# Trial Notes on a Minibinder for a Maleae ADP-Ribosyl Cyclase/Cyclic ADP-Ribose Hydrolase

Target, ADP-ribosyl cyclase/cyclic ADP-ribose hydrolase from Maleae (possibly one domain of it): MASSSSSVPDWKYDVFLNFRGEDTRRTFIGHLYKALVQNSINTFIDAEQLRKGNGLSQLLTAISDSRLSIVVFSQNYASSTWCLKELVQILQCMDQKKQIVIPIFYEVDPSHVRKIEGSFEKAFSKHEHDPNADMEEVQRWRSALQRAPNLCGWDSQNYQ

Starting binder: KKIYIAVPLYLTEEELKELGISFSSDGDDYSFDDDDFGFFSVSAFSSSDSELFLYIISNDGFDVDDPEFIKKLVKFIVKLKKFLDR

Predicted structure:
């Protein structure tokens, strides 16, 4: 099992994949996952049952036990409250444990993610008008979406 | 239609060499010639006195059907894993 001599925690996964399955699973994510596994990269690909109800703590633990996270933004990404909850945890692990975060923009403009425009704006309008929503959590989701494209120090005009 | 990627890393220059990425520098400017990352642009900026902010981006993006994107990304992740296992 783990036999590391360092003071860092033992990692259970090399890679955590954060993605909207509806947009990407049968195409990009399926190919990426297969390639990672074929190269002996221990990869957590989230399962729908972990996103349901009682799976949240297990999902957040998997993120915390991963060396790096690949975040795949896609057209309907922000419609998934689970993707957004996972993103918040990923950024916290980056801040607290120096987890490496790799954003990928799959058929979406990075500026639309940062500025919360187009499909991202539509998703957040729905979240902000949900009478059952925790508005502090929705604001944390908004902040995380704006932060993730800026991890690279991007000026939107330089990277459009 | 396009895929964009960024790999934001905070590394010392020694750690960058340990990662196995070929580079040259001219003052504060860094140039990278890794053929495995030929369609990625790699940039480095000083983030503090001893650290570099490295990121790997796709300048003009990749076509969503480009089979080389996943291949090259996974090669880079293998390098990262080897570096992290040291």
């Amino acid at each position: 099992m783990a036999s590391s001599s360092s003071s860092v925690p033992d990692w259970k996964y090399d890679v955590f994949l954060n993605f909207r399955g509806e947009d990407t699973r049968r195409t990009f994510i399926g190919h990426l996952y297969k390639a990672l596994v074929q190269n002996s990269i221990n990869t957590f690909i989230d399962a729908e049952q972990l996103r349901k109800g009682n799976g949240l703590s297990q999902l957040l633990t998997a993120i915390s036990d991963s060396r790096l996270s690949i975040v795949v933004f896609s057209q309907n990404y922000a419609s998934s409250t689970w993707c957004l909850k996972e993103l918040v945890q990923i950024l916290q692990c980056m801040d607290q444990k120096k987890q490496i975060v790799i954003p990928i923009f799959y058929e979406v403009d990075p500026s639309h993610v940062r500025k919360i425009e187009g499909s991202f704006e539509k998703a957040f309008s729905k979240h902000e008008h949900d009478p059952n929503a925790d508005m502090e959590e929705v604001q944390r989701w908004r902040s995380a979406l704006q932060r993730a494209p800026n991890l690279c120090g991007w000026d939107s005009q330089n990277y459009q | 239609k396009k895929i964009y990627i960024a790999v934001p890393l905070y590394l010392t220059e020694e750690e960058l060499k340990e990662l196995g990425i070929s580079f040259s520098s001219d003052g504060d400017d860094y140039s990278f010639d890794d053929d495995d990352f030929g369609f990625f642009s790699v940039s480095a900026f000083s983030s503090s006195d001893s650290e570099l902010f490295l990121y790997i981006i796709s300048n003009d993006g990749f076509d969503v059907d480009d089979p080389e994107f996943i291949k090259k990304l996974v090669k880079f992740i293998v390098k990262l894993k080897k570096f992290l296992d040291r």

Every structure and every effect on binding in these notes is a computer prediction, not a laboratory measurement.

## Trial 1: I5V + I70E + V74R

The starting design is the first incumbent. In its strand 1, Ile5 rests against the target's Ile102 and Ile104. In helix 2, Ile70 lies against the target's Phe28, His31 and Leu32, and Val74 against Ala35, Leu36 and Asn39. The substitutions shorten the first side chain and put charges at the other two positions.

In this model, I5V + I70E + V74R appears to leave the binder much worse at binding the target. The incumbent stays. The prediction no longer settles on a trustworthy placement, so no new contacts can be read. The likely reason is that charged Glu70 and Arg74 suit a largely nonpolar surface poorly, though the trial does not separate them from I5V.

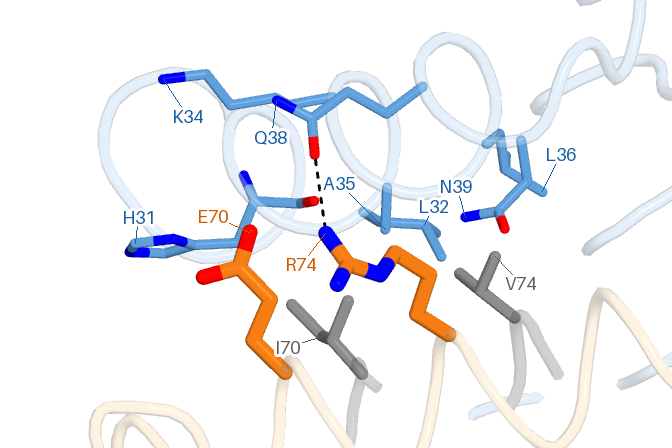
Close-up of I70E and V74R, with the old side chains gray, the new ones orange and target residues including His31, Leu32, Ala35, Leu36 and Asn39 blue. The close-ups each come from a single predicted structure, whose polar contacts are dashed; the discussion ignores those that don't recur across predictions.

## Trial 2: I3M + V74F + I77M

Binder Ile3, in strand 1, touches the target's Phe28 and Tyr106. On helix 2, Val74 covers Ala35, Leu36 and Asn39, while Ile77 meets Leu36 and Ile41. All three replacements are nonpolar, but their shapes differ from the originals.

All told, the I3M + V74F + I77M variant is predicted to bind the target far more weakly, and the incumbent stays. Again the model offers no dependable pose to inspect. Since nonpolar character is kept throughout, side-chain size and shape probably matter here too; which substitution does the harm is unresolved.

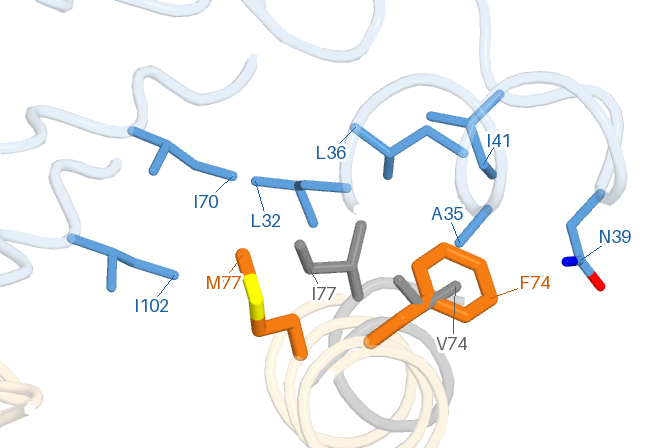
Close-up of V74F and I77M beside the target's Leu32, Ala35, Leu36, Asn39, Ile41, Ile70 and Ile102.

## Trial 3: F53K + Y55P

Both positions lie on the binder's strand 5. Phe53 contacts the target's Leu151 and Cys152, and Tyr55 contacts Cys152. The pair of substitutions removes both aromatic rings.

Our calculations indicate that F53K + Y55P disfavors complex formation with the target, so the incumbent stays. Neither Lys53 nor Pro55 holds a steady contact, and the whole pose shifts. Binder Leu73 now reaches the target's Phe28 and Leu32, while Ile70 gives up Leu32. Losing two aromatic surfaces near Cys152 may explain the result, but the trial cannot divide the blame.

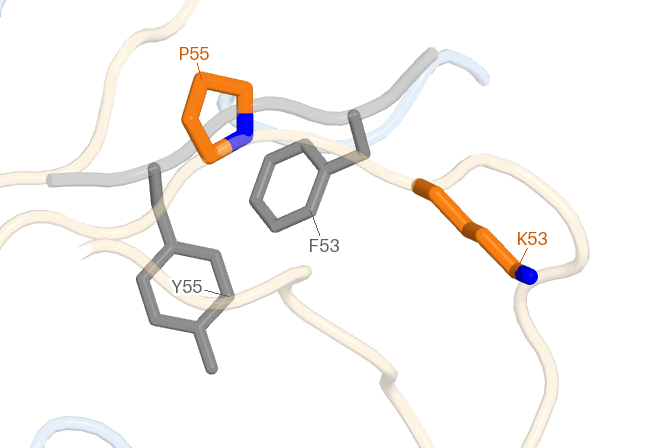
Close-up of F53K and Y55P, with the old binder laid onto the new pose and no target residue close enough to be drawn.

## Trial 4: K1E + I57V + L80Y

Here the incumbent's contacts are light. Lys1, in a loop, grazes the target's Glu107; Ile57, on strand 5, grazes Trp154; and Leu80, on helix 2, brushes Leu68, Ile100 and Ile102.

Variant K1E + I57V + L80Y on the binder; predicted affinity roughly matched to the incumbent, which stays. Glu1 now sits near Glu107, a pairing of like charges, and Val57 only skims Cys152. Tyr80 makes firmer contact with Leu68 and Ile100, and the side chain of Lys81 hydrogen-bonds to the backbone of Ser40, but Leu84 loses Ile100. These gains and losses may simply offset one another.

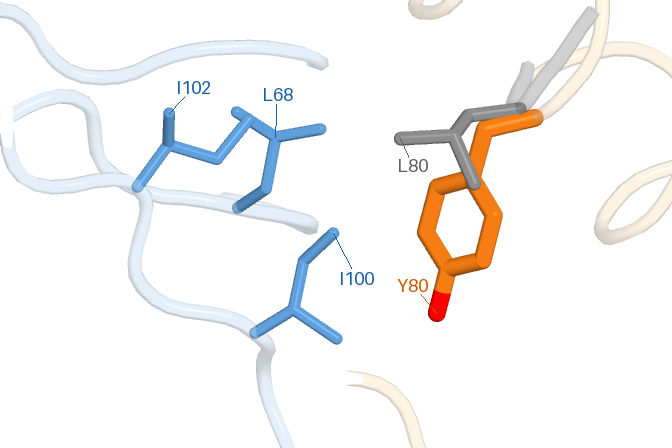
Close-up of L80Y beside the target's Leu68, Ile100 and Ile102.

## Trial 5: I3Y + F53Y + L84F

Ile3 touches the target's Phe28 and Tyr106, Phe53 meets Leu151 and Cys152, and Leu84, near the end of helix 2, meets Arg67 and Ile100. Each is exchanged for an aromatic residue, with Phe53 already being one.

I3Y + F53Y + L84F, applied to this binder, is predicted to yield a looser binder of the target. The incumbent stays. Tyr3 moves to Glu107, Tyr53 contacts its old partners only lightly, and Phe84 retains both of its own. Val64 gains Phe28, but the backbone hydrogen bonds from Lys2 to Glu107 and from Ala6 to Pro103 vanish, as does Tyr4's contact with Pro110. The larger Tyr3 plausibly disturbs strand 1, though this remains an inference from a combined change.

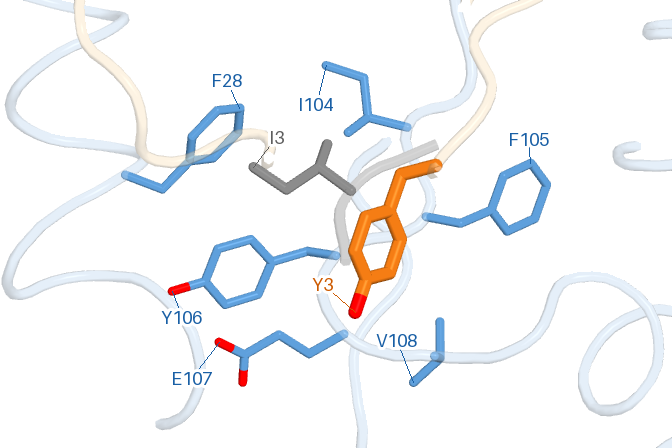
Close-up of I3Y beside the target's Phe28, Ile104, Phe105, Tyr106, Glu107 and Val108.

## Trial 6: I57R + D60G

Ile57 grazes the target's Trp154 from strand 5. Asp60, in a nearby loop, has no steady target contact. One substitution adds a positive charge and the other removes a negative one.

In this model, I57R + D60G appears to leave the binder better at binding the target. Both substitutions carry forward in the new incumbent. Neither Arg57 nor Gly60 shows a steady contact in this prediction, so the contacts do not explain the gain.

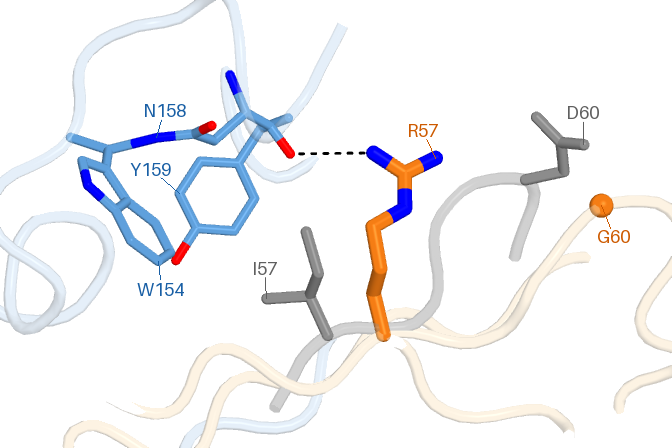
Close-up of I57R and D60G beside the target's Trp154, Asn158 and Tyr159.

## Trial 7: I5A + A6G + V64S

On strand 1, Ile5 rests against the target's Ile102 and Ile104, while Ala6 touches Cys152 and shares a backbone hydrogen bond with Pro103. Val64, in a loop, lies against Glu107. All three residues become smaller or more polar.

All told, the I5A + A6G + V64S variant is predicted to bind the target more strongly, and it becomes the incumbent with all three substitutions. Ala5 only skims Pro103, Ile104 and Trp154, and Gly6 keeps the backbone bond. Ser64 stays against Glu107 and adds a hydrogen bond. Elsewhere, Phe69 gains Ile104 and Ile77 gains Ile102, while Val78 loses Ile41. Polar Ser64 probably suits charged Glu107 better than valine does, but its share of the gain is not isolated.

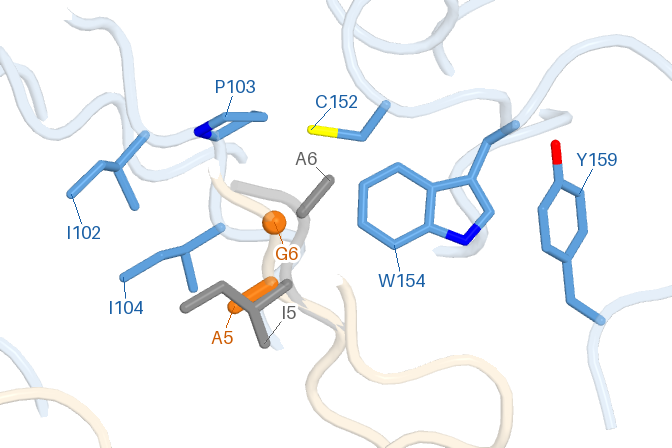
Close-up of I5A and A6G beside the target's Ile102, Pro103, Ile104, Cys152, Trp154 and Tyr159.

## Trial 8: N59V + V74Q + L84D

Loop residue Asn59 lightly touches the target's Tyr159. Val74 covers Ala35, Leu36 and Asn39, and Leu84 meets Arg67 and Ile100. The last two substitutions bring polarity to helix 2.

Our calculations indicate that N59V + V74Q + L84D disfavors complex formation with the target, and the incumbent stays. Val59 has no steady contact. Gln74 keeps all three neighbors and gains a hydrogen bond to Asn39; Asp84 forms a salt bridge with Arg67 and a hydrogen bond to Trp11, but loses Ile100. The new polar bonds evidently do not rescue the combination, perhaps because nonpolar contact is worth more here.

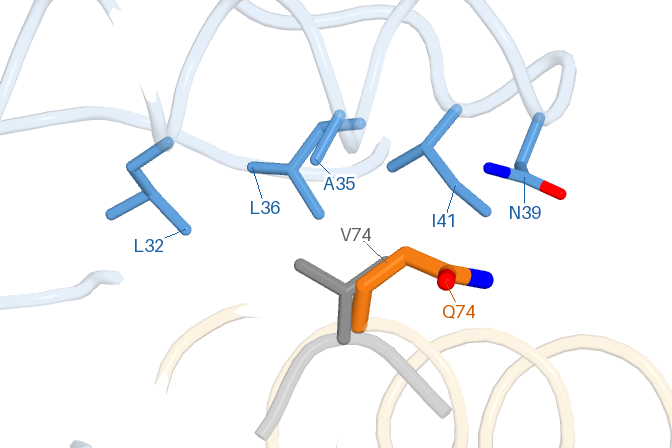
Close-up of V74Q beside the target's Leu32, Ala35, Leu36, Asn39 and Ile41.

## Trial 9: S24L + F53K + S58T

Ser24, on strand 2, has no steady target contact. On strand 5, Phe53 now only skims the target's Leu151, and Ser58 skims Trp154.

Variant S24L + F53K + S58T on the binder; predicted affinity increased relative to the incumbent. All three substitutions carry forward. None of the new side chains holds a steady target contact; the only gain is Val78 meeting Ile41. The contacts do not account for the improvement, but they show that Phe53 had little contact left to lose.

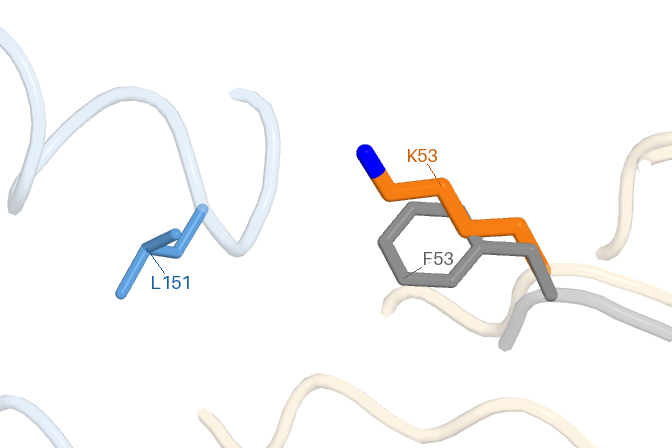
Close-up of F53K beside the target's Leu151.

## Trial 10: E13K + Y55P + D65E

Glu13, on helix 1, and Asp65, in a loop, stand clear of the target. Tyr55 rests against the target's Leu151, Cys152 and Gly153.

E13K + Y55P + D65E, applied to this binder, is predicted to yield a much looser binder of the target. The incumbent stays. Lys13 and Glu65 also make no steady contact. Pro55 keeps only Cys152, Arg57 loses its hydrogen bond to the Cys152 backbone, and Lys81 loses Ile41. Proline's lack of an aromatic ring is a likely contributor, though the other substitutions cannot be excluded.

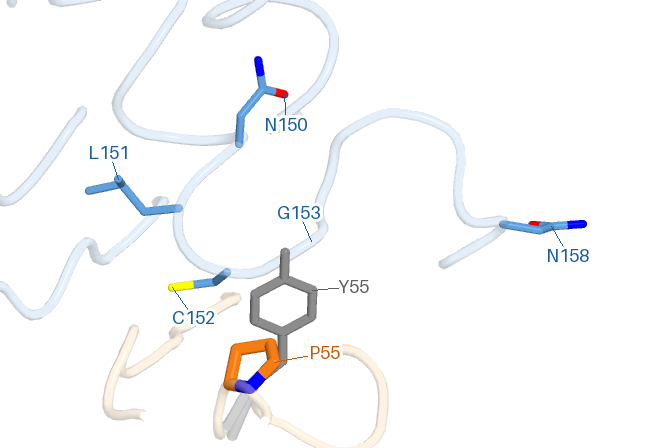
Close-up of Y55P beside the target's Asn150, Leu151, Cys152, Gly153 and Asn158.

## Trial 11: L16I + Y55P

Leu16, on helix 1, has no steady target contact. Tyr55 is again the residue touching Leu151, Cys152 and Gly153, this time replaced alongside a different partner.

In this model, L16I + Y55P appears to leave the binder much worse at binding the target, and the incumbent stays. Ile16 remains without contact, Pro55 only skims Cys152, and Arg57 again loses the Cys152 backbone. Pro8 gains Val101 and Lys81 gains a hydrogen bond to the Ser40 backbone, without evident compensation. The missing Tyr55 ring is again the likeliest explanation.

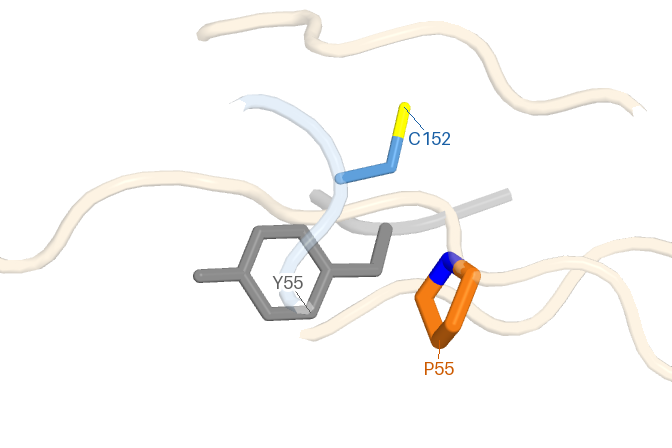
Close-up of Y55P beside the target's Cys152, with the old binder laid onto the new pose.

## Trial 12: K1Q + R57F + I77P

Lys1 lies against the target's Glu107. Arg57 touches Trp154, and its side chain hydrogen-bonds to the backbone of Cys152 and Gly153. Ile77, on helix 2, meets Leu36, Ile41 and Ile102.

All told, the K1Q + R57F + I77P variant is predicted to bind the target far more weakly, so the incumbent stays. Gln1 keeps Glu107, but Phe57 and Pro77 only skim their former partners. Leu80 gains Leu68, while Pro8 loses Cys152 and Val74 loses Asn39. Phenylalanine's side chain cannot replace arginine's hydrogen bonds, which probably contributes; I77P may matter as well.

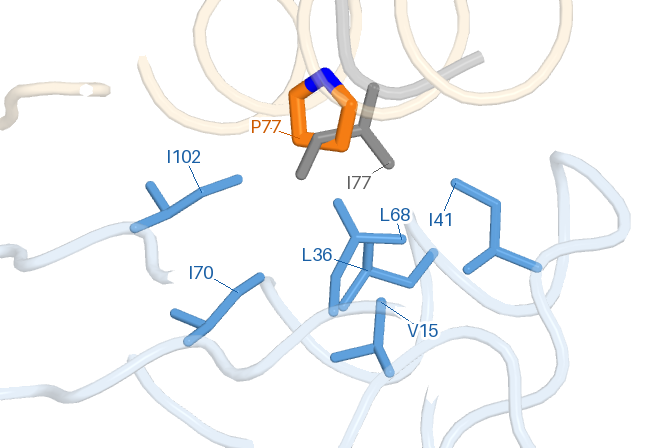
Close-up of I77P beside the target's Val15, Leu36, Ile41, Leu68, Ile70 and Ile102.

## Trial 13: K1R + A5Y + I56T

Lys1 lies against the target's Glu107, Ala5 skims Pro103, Ile104 and Trp154, and Ile56, on strand 5, skims Cys152.

Our calculations indicate that K1R + A5Y + I56T strongly disfavors complex formation with the target. The incumbent stays. Arg1 adds a salt bridge with Glu107, Tyr5 makes fuller contact with Ile104, and Thr56 still skims Cys152. Pro8 gains Val101 and Lys81 bonds to the Ser40 backbone, yet Arg57 loses the Cys152 backbone. Tyr5 may be too large for this spot, despite its added contact.

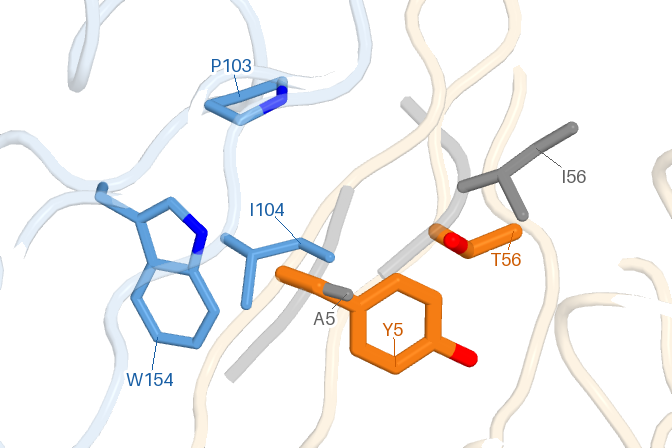
Close-up of A5Y and I56T beside the target's Pro103, Ile104 and Trp154.

## Trial 14: R57K + L84N

Arg57 touches the target's Trp154 and hydrogen-bonds to the backbone of Cys152 and Gly153. Leu84 meets Arg67 and Ile100.

Variant R57K + L84N on the binder; predicted affinity decreased relative to the incumbent, which stays. Lys57 touches Cys152 and Trp154 but shows neither hydrogen bond, and Asn84 only skims its old partners. Positive charge alone therefore seems an incomplete substitute for Arg57, although L84N may share responsibility.

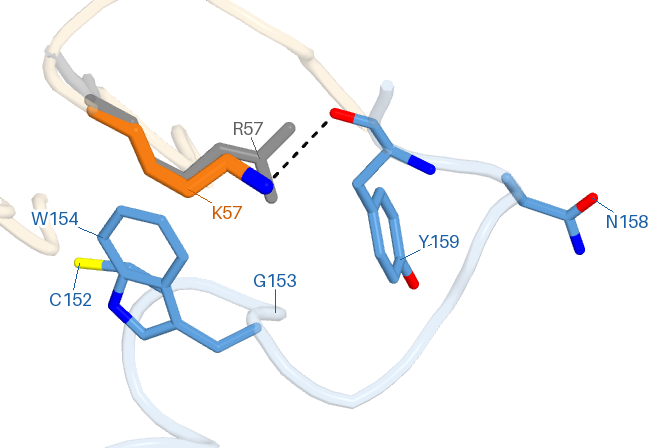
Close-up of R57K beside the target's Cys152, Gly153, Trp154, Asn158 and Tyr159.

## Trial 15: G6L + P8K + R57Y

Gly6 shares a backbone hydrogen bond with the target's Pro103. Pro8 rests against Leu151 and Cys152, and Arg57 holds Trp154 and the backbone of Cys152 and Gly153.

G6L + P8K + R57Y, applied to this binder, is predicted to yield a much looser binder of the target, and the incumbent stays. Leu6 keeps the backbone bond, Lys8 only skims residues 150 to 153, and Tyr57 has no steady contact. Ile3 gains Ile104 and Ser64 gains Tyr106, but Tyr4 loses Trp154 and Tyr55 loses Leu151. Losing Arg57's polar contacts is one probable cause among three changes.

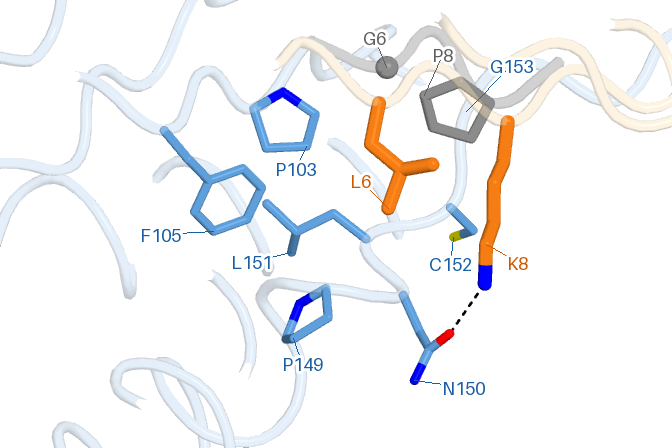
Close-up of G6L and P8K beside the target's Pro103, Phe105, Pro149, Asn150, Leu151, Cys152 and Gly153.

## The best design

The incumbent after trial 9 is the overall best, predicted to bind far better than the start. It carries I5A + A6G + S24L + F53K + I57R + S58T + D60G + V64S.

Final binder: KKIYAGVPLYLTEEELKELGISFLSDGDDYSFDDDDFGFFSVSAFSSSDSELKLYIRTNGGFDSDDPEFIKKLVKFIVKLKKFLDR

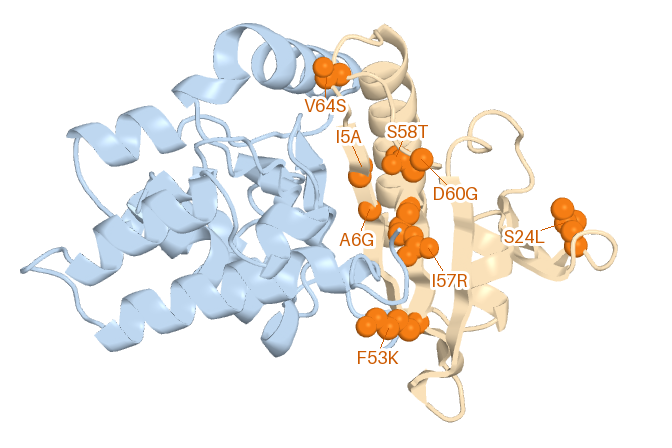
The whole final complex, with the target pale blue, the binder pale orange and the side chains that differ from the start shown as orange spheres.

## What this target wants from a binder

The predictions favor a nonpolar helix 2. Ile70, Val74 and Ile77 cover the target's Phe28, Leu32, Ala35, Leu36 and Ile41, and every combination altering them fares worse. Leu84 also looks worth keeping: its Phe, Asp and Asn replacements all appear in weaker combinations.

On strand 1, the predictions favor backbone pairing with the target's Pro103, Phe105 and Glu107. Ile3 is best left alone, with small Ala5 and Gly6 nearby; larger residues at 5 or 6 occur only in weaker combinations once those small ones are in place.

Around the target's Cys152 to Trp154, Tyr55 and Arg57 stand out. Y55P accompanies a loss in all three of its trials, while Phe, Lys and Tyr each fare worse in place of Arg57. Position 53 is more forgiving, since Lys53 appears in both a weaker and a stronger combination. Near Glu107, polar Ser64 is favored.

What to avoid, on these predictions, is charge within the helix 2 patch, proline at 55 or 77, and bulk at 5 or 6. Because substitutions were always combined, these remain working inferences rather than isolated effects.